# Designing a minibinder against an NTF2 fold immunity protein

The target was an NTF2 fold immunity protein from Gammaproteobacteria, possibly one domain of a larger chain. Its binding site combined a helical surface, several loops and strands bearing aromatic and acidic side chains.

Target sequence: MLNKVIVVLATLFSALSYGKNMDTPRYLVQSFIADYQQWNDQVYRLSEAEIEYTGEAMKMAEDLYWENIISKYCRPGFKGQPIAFGSESSHDPEREVIITEEIEGNISIITTKHTSSTGFVADYEYRLTKNNGRWYLEAVDYVDADGKYPGL

Starting minibinder, 69 residues: MDKEKQEKVEKVLDKLEKYFKQHLIDPDNLTLAQIYSIYQQIIQLAQEVGLSEEEAEDFAEDYMEELLQ

Co-folded model of the target and the binder:
Amino acid sequence: MLNKVIVVLATLFSALSYGKNMDTPRYLVQSFIADYQQWNDQVYRLSEAEIEYTGEAMKMAEDLYWENIISKYCRPGFKGQPIAFGSESSHDPEREVIITEEIEGNISIITTKHTSSTGFVADYEYRLTKNNGRWYLEAVDYVDADGKYPGL
Amino acid sequence: MDKEKQEKVEKVLDKLEKYFKQHLIDPDNLTLAQIYSIYQQIIQLAQEVGLSEEEAEDFAEDYMEELLQ
Repeated sequence: MLNKVIVVLATLFSALSYGKNMDTPRYLVQSFIADYQQWNDQVYRLSEAEIEYTGEAMKMAEDLYWENIISKYCRPGFKGQPIAFGSESSHDPEREVIITEEIEGNISIITTKHTSSTGFVADYEYRLTKNNGRWYLEAVDYVDADGKYPGL
Repeated sequence: MDKEKQEKVEKVLDKLEKYFKQHLIDPDNLTLAQIYSIYQQIIQLAQEVGLSEEEAEDFAEDYMEELLQ
């Protein structure tokens, strides 16, 4: 009798404590930002090691972007932008903060500000869709006074 | 260079500035992979604004030569 009650309560508490994975737009975006920084910094180091251009660093950067970013966060068949990386990542969990979070049905829009090491502030707009209970990243746009520029 | 071509070149330069800012690319400290990627990006942007393939390649070569001096 008591063991059955304990099992039921533990199951109920586990369901109530749900929400620390990629089930929400906010957690998805935070996870993306961390993974993006790891990708950028890894592939920048690989490209620095090239003494002669062979194309291998770019190929590996493209493969890793697909494996660690696109396939993880985006719908099957998603076509991303040509990759770009820098000596400092344009997404960094210590420098990028969520400013607004909006969820309307199966669509979410999250805006962020990223502050570079030199003080340059970039605005980003993340657009996500929910399909079959899972959120997918559809766009990461750089936003300024002149428009929005695709970055995914 | 005529005025129409000069206006197209200005558009490419503006788009490149955004591209560098968006990706935090430091044009004074580029890797070989970044140099080739930027070269291809310039050609693509130049053709999108209406420069011919030859004009885009010439512009990209001139731009990269000045950038890497």

The binder's first helix and the following loop lay against a region including target Ala84, Phe120, Tyr124 and Asp144. Its second helix faced target Tyr44, Tyr53 and Phe85. All structures and binding outcomes here were computed, and none was checked by experiment.

Each candidate carried one binder mutation and was compared with the parent sequence, the best design up to that point.

## 1. Ser37Asp

Ser37Asp was predicted to give a much worse binder. In the second helix, the serine had only grazed target Met58 and Ile83. With aspartate, no reliable binding pose emerged, possibly because a carboxylate was costly to bury beside these nonpolar residues.

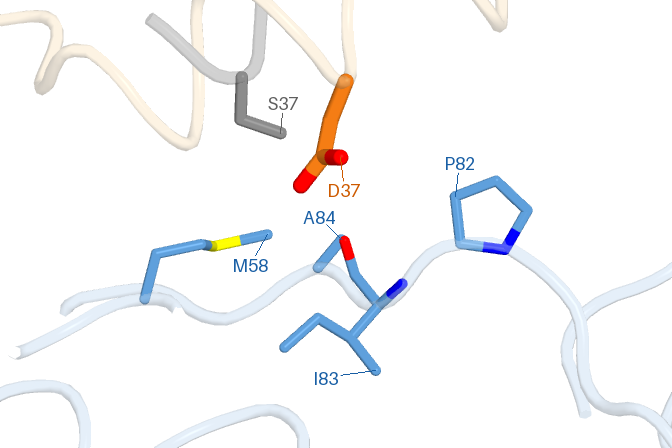
Ser37Asp near target Met58 and Ile83, with the old side chain gray, the new one orange and target residues blue. The close-ups each come from a single predicted structure, whose polar contacts are dashed; the text counts only contacts that most of the models share.

## 2. Lys18Ile

Within the binder, the Lys18Ile change decreased predicted affinity. This first-helix lysine had lain against target Tyr149 and formed salt bridges with Asp144 and Asp146. Isoleucine instead touched target Phe120 and Tyr142, while binder Gln22 lost its hydrogen bonds to the target backbone. The new nonpolar contacts apparently could not replace the charge pairing.

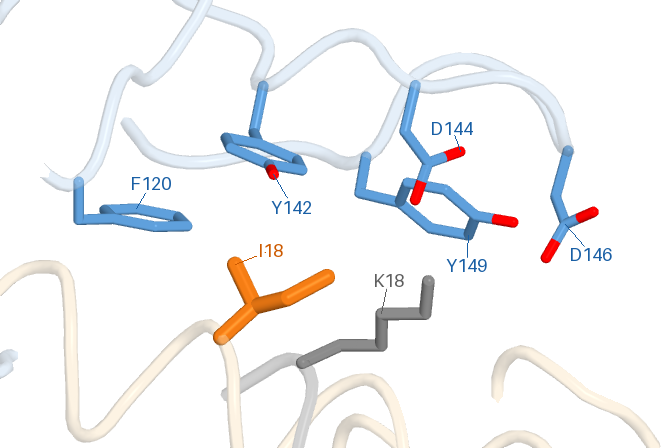
Lys18Ile with target Phe120, Tyr142, Asp144, Asp146 and Tyr149.

## 3. Tyr36Lys

With Tyr36Lys, the modelled association deteriorated sharply. Binder Tyr36, in the second helix, had rested against target Tyr53, whereas the lysine candidate had no dependable pose. A flexible, charged chain was probably a poor substitute for the broad aromatic ring.

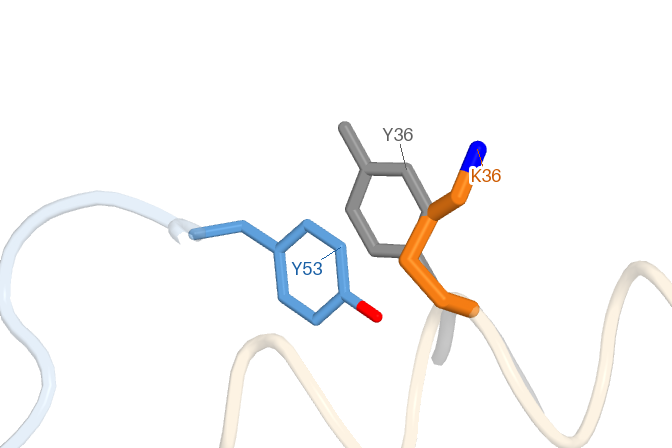
Tyr36Lys beside target Tyr53, with the candidate overlaid on the parent's pose.

## 4. Leu24Ile

Leu24Ile was expected to bind far less well. From the loop between the helices, leucine had reached target Glu88, Ser90, Ser116 and Phe120. Isoleucine retained only Phe120, and binder Lys18 and Gln22 also lost contacts. Because these side chains are isomers, the result suggested that shape mattered: isoleucine branches closer to the backbone.

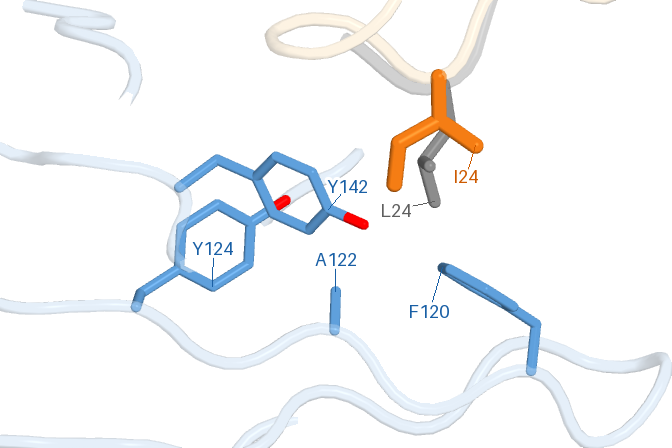
Leu24Ile with target Phe120, Tyr124 and Tyr142, the parent overlaid on the new pose.

## 5. His23Asn

The His23Asn change greatly reduced computed affinity. At the end of the first helix, histidine had leaned on target Ala84, but with asparagine the binder could not be placed with confidence. The ring may have supplied packing that a smaller amide could not, although this modest contact hardly explained so large an effect.

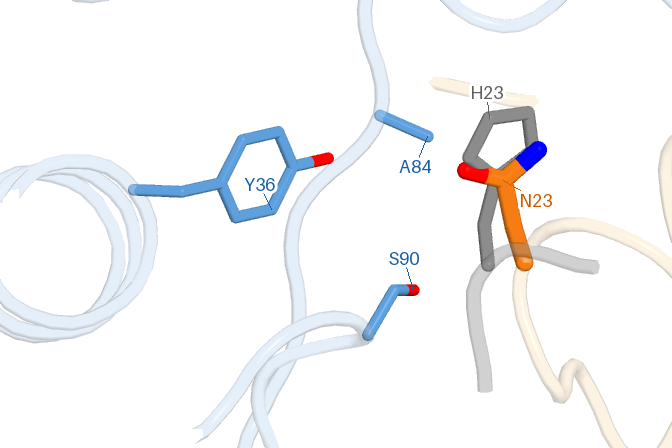
His23Asn near target Tyr36, Ala84 and Ser90.

## 6. Gln22Asp

With Gln22Asp, the predicted association weakened. The first-helix glutamine had touched target Tyr142 and hydrogen-bonded to the backbone of Tyr149 and Pro150, while its own backbone bonded to Tyr124. The shorter aspartate settled against target Ser90 and Phe120 and bonded to His114 and Tyr124.

Nearby, binder Lys18 lost its salt bridge to target Asp146. Binder Lys15 paired with target Asp144 and Asp146, but binder Asp14 came close to the like-charged Asp144. Shortening the side chain appeared to have rearranged the helix's contacts unfavorably.

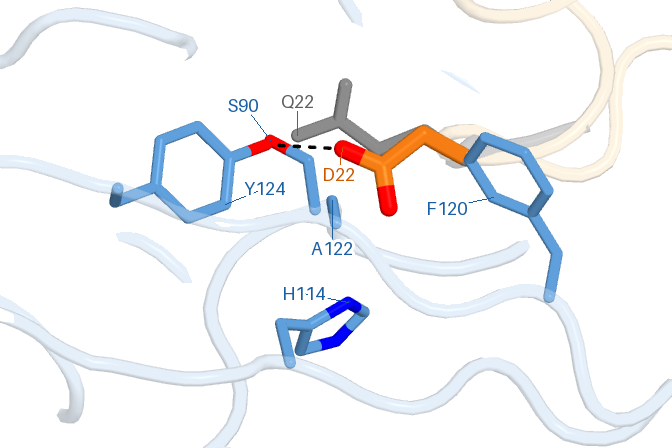
Gln22Asp with target Ser90, His114, Phe120 and Tyr124, the parent overlaid on the new pose.

## 7. Gln34Ser

Gln34Ser gave a far poorer binder in the prediction. From the second helix, glutamine had packed against target Tyr44 and Phe85 and hydrogen-bonded to the Phe85 backbone. Serine made no lasting contact, and binder Thr31 lost its hydrogen bond to target Ser47. Serine, though polar, was presumably too short to bridge the gap.

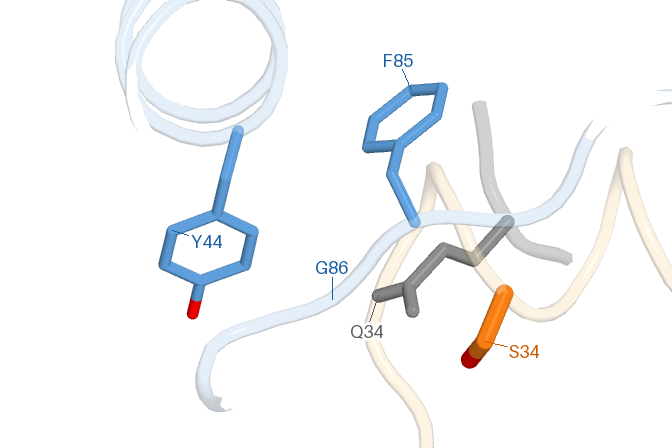
Gln34Ser with target Tyr44, Phe85 and Gly86.

## 8. Leu24Phe

Within the binder, the Leu24Phe change sharply lowered predicted affinity. Phenylalanine kept target Glu88, Ser90 and Ser116, added Ser89 and His114, and made a backbone-to-backbone hydrogen bond with Ser87. However, it left target Phe120, and binder Gln22 lost its original bonds to target Tyr124 and Tyr149. The larger ring seemed to gain contacts at the expense of a better fit.

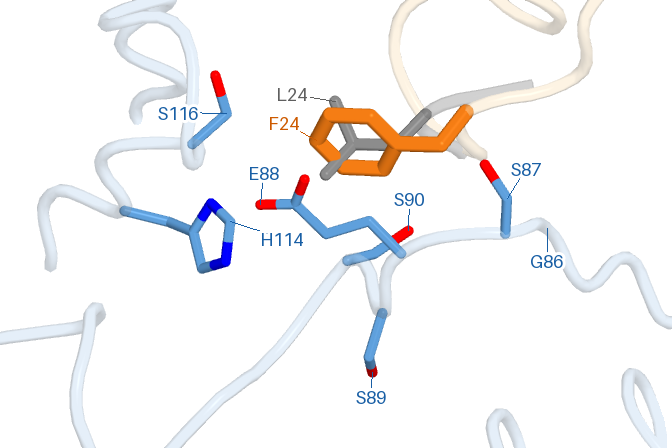
Leu24Phe with target Ser87, Glu88, Ser89, Ser90, His114 and Ser116.

## 9. Gln44Tyr

With Gln44Tyr, the modelled association improved. This second-helix glutamine had made no consistent contact, whereas tyrosine lay against target Gln81 and Pro82. Binder Gln40 also gained contact with target Pro82, and binder Ser37 with target Met58.

Aromatic rings pack well against proline, and the added surface probably outweighed losses elsewhere, including the bond from binder Gln22 to target Tyr149. This candidate became the parent sequence.

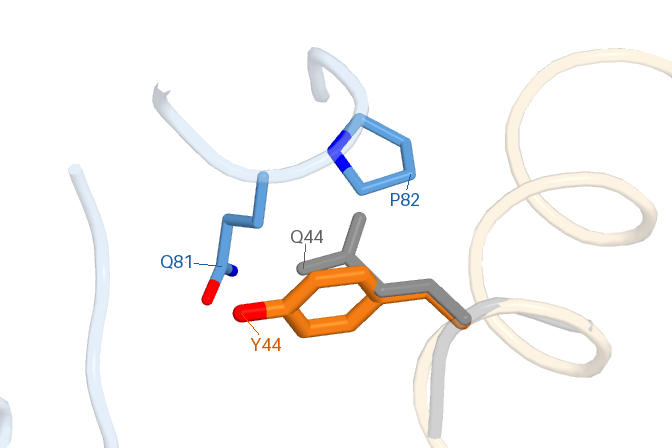
Gln44Tyr with target Gln81 and Pro82, the previous parent overlaid on the new pose.

## 10. Leu24His

Leu24His was predicted to be a worse binder. Histidine kept leucine's contacts with target Glu88 and Ser116 and added a hydrogen bond to the Glu88 backbone. Like phenylalanine, however, it lost target Phe120, and the backbone bond from binder Gln22 to target Tyr124 disappeared. A flat ring again appeared unable to reproduce leucine's fit.

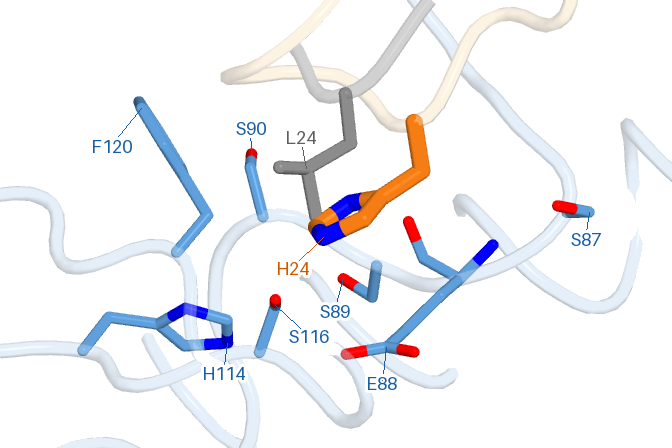
Leu24His with target Glu88, Ser116 and Phe120.

## 11. Gln22Glu

The Gln22Glu change left computed affinity essentially unaltered. Glutamate kept the contact with target Tyr142 and packed against Tyr124, although the backbone hydrogen bond to Tyr124 was lost. Since aspartate had fared worse, albeit in an earlier parent, length seemed more important here than neutrality. The parent sequence kept its glutamine.

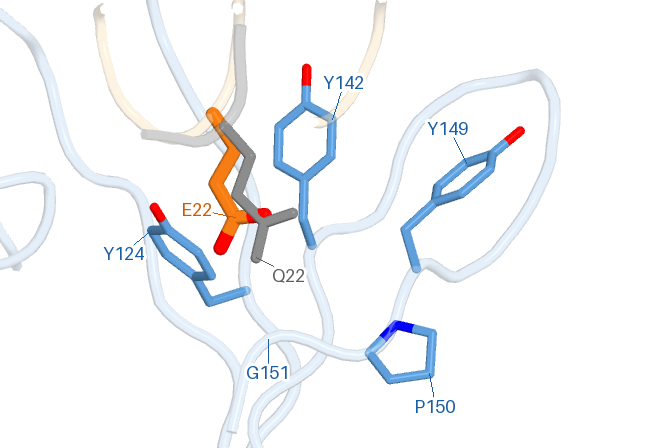
Gln22Glu with target Tyr124, Tyr142, Tyr149 and Pro150.

## 12. Gln41Val

With Gln41Val, the predicted association held. The second-helix glutamine had only brushed target Gln81 and Pro82, and valine made similarly faint contact with Pro82 and Ile83. Gains and losses elsewhere apparently balanced, and the position seemed to contribute little. The mutation was not retained.

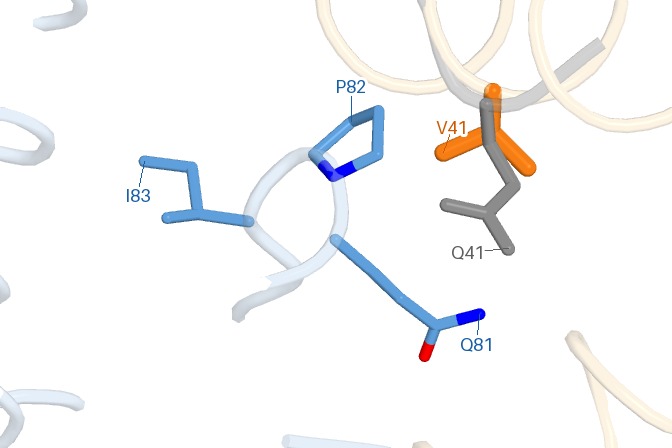
Gln41Val near target Gln81, Pro82 and Ile83.

## 13. Ala33Leu

Ala33Leu was expected to give a better binder. In the second helix, alanine had touched only target Phe85. Leucine kept that contact and extended to target Ser47, Ala57 and Met58, probably filling a largely nonpolar hollow that a methyl group had left open.

Neighboring binder residues lost some packing, but binder Gln22 regained its bond to the target Tyr149 backbone. This candidate, which also carried Gln44Tyr, became the parent sequence.

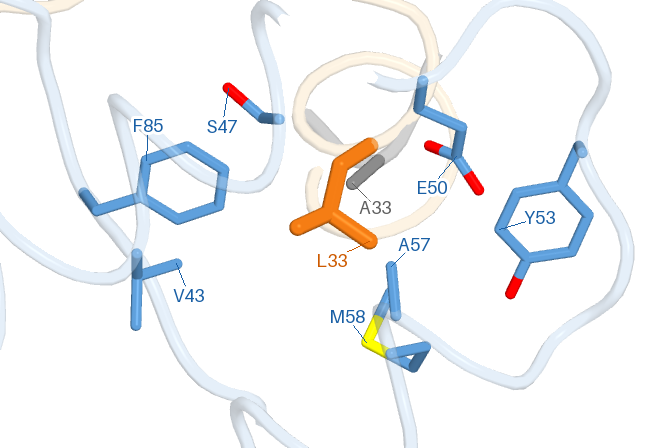
Ala33Leu with target Ser47, Ala57, Met58 and Phe85.

## 14. Leu32Asp

Within the binder, the Leu32Asp change did not appreciably alter predicted affinity. At the start of the second helix, leucine had rested on target Glu52, whereas aspartate only skimmed Thr54. Binder Tyr36 also lost its contact with target Tyr53, so that contact alone could not readily explain the Tyr36Lys result. Position 32 was probably exposed enough to tolerate a charge, and the parent sequence was kept.

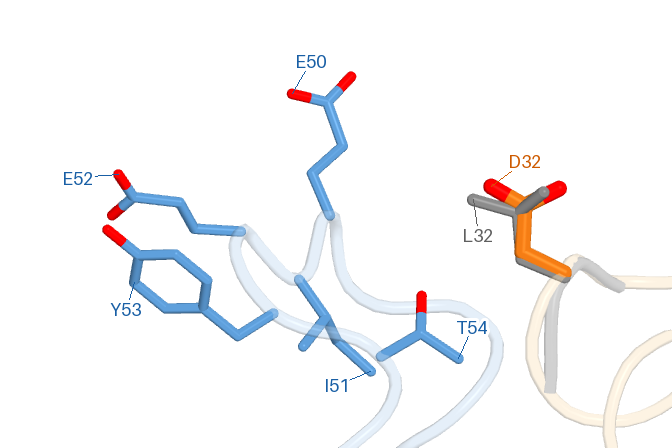
Leu32Asp near target Glu52, Tyr53 and Thr54.

## 15. Leu33Met

With Leu33Met, the modelled association remained about the same. Methionine met target Ser47, Ala57, Met58 and Phe85, just as leucine had. The hollow therefore seemed to need nonpolar bulk more than a particular branching pattern. Leucine stayed in the parent sequence.

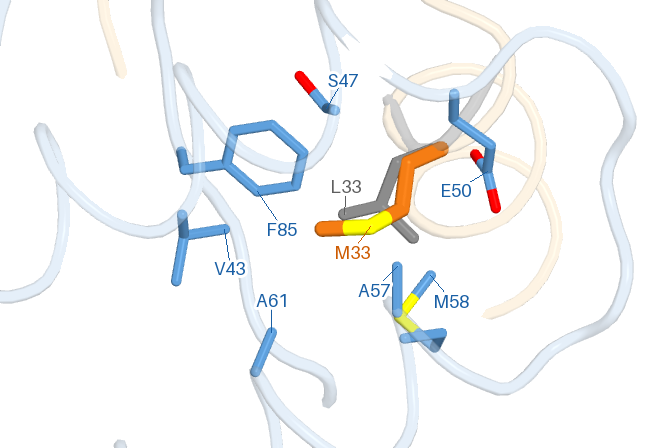
Leu33Met with target Ser47, Ala57, Met58 and Phe85.

## 16. Leu24His

Leu24His, now in the parent containing Leu33, was again predicted to bind less well. Of leucine's target partners, Glu88, Ser90, Ser116 and Phe120, histidine kept only Glu88. Binder Gln22 also lost its hydrogen bonds to target Tyr124, Tyr149 and Pro150. The added packing in the second helix evidently did not relax the loop's preference for leucine.

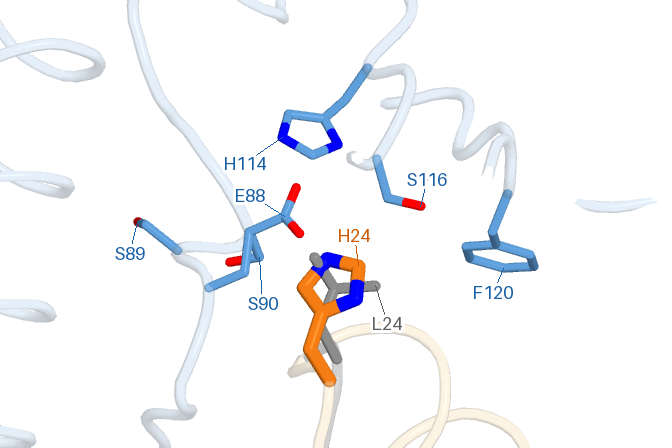
Leu24His with target Glu88, Ser90, Ser116 and Phe120.

## The resulting design

The best design was candidate 13, which combined Gln44Tyr and Ala33Leu. It was predicted to bind far better than the starting sequence, and its interface was modelled with confidence.

Final sequence: MDKEKQEKVEKVLDKLEKYFKQHLIDPDNLTLLQIYSIYQQIIYLAQEVGLSEEEAEDFAEDYMEELLQ

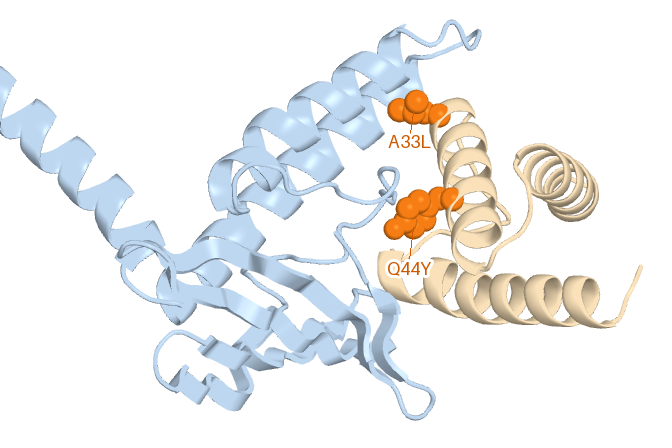
The final complex, with the target pale blue, the binder pale orange and the mutated side chains Leu33 and Tyr44 as orange spheres.

## What the predictions favored

Along the binder's second helix, the predictions favored leucine or methionine at position 33, facing target Ala57, Met58 and Phe85, and tyrosine at position 44, against target Gln81 and Pro82. They also favored keeping binder Gln34, long enough to reach the target Phe85 backbone, and the aromatic binder Tyr36.

In the first helix and loop, they favored a positive charge at binder position 18 for target Asp144 and Asp146, a side chain of glutamine's length at 22, and histidine at 23. Position 24 preferred leucine, the only residue tested that spanned target Glu88 and Phe120. Binder positions 32 and 41 each tolerated a very different side chain.

The changes to avoid were aspartate at binder position 37, lysine at 36, loss of the charge at 18, shorter side chains at 22, 23 or 34, and a ring or early branch at 24. Overall, the predictions favored adding packing where the second helix had made little contact while preserving the close fit of the first helix and loop.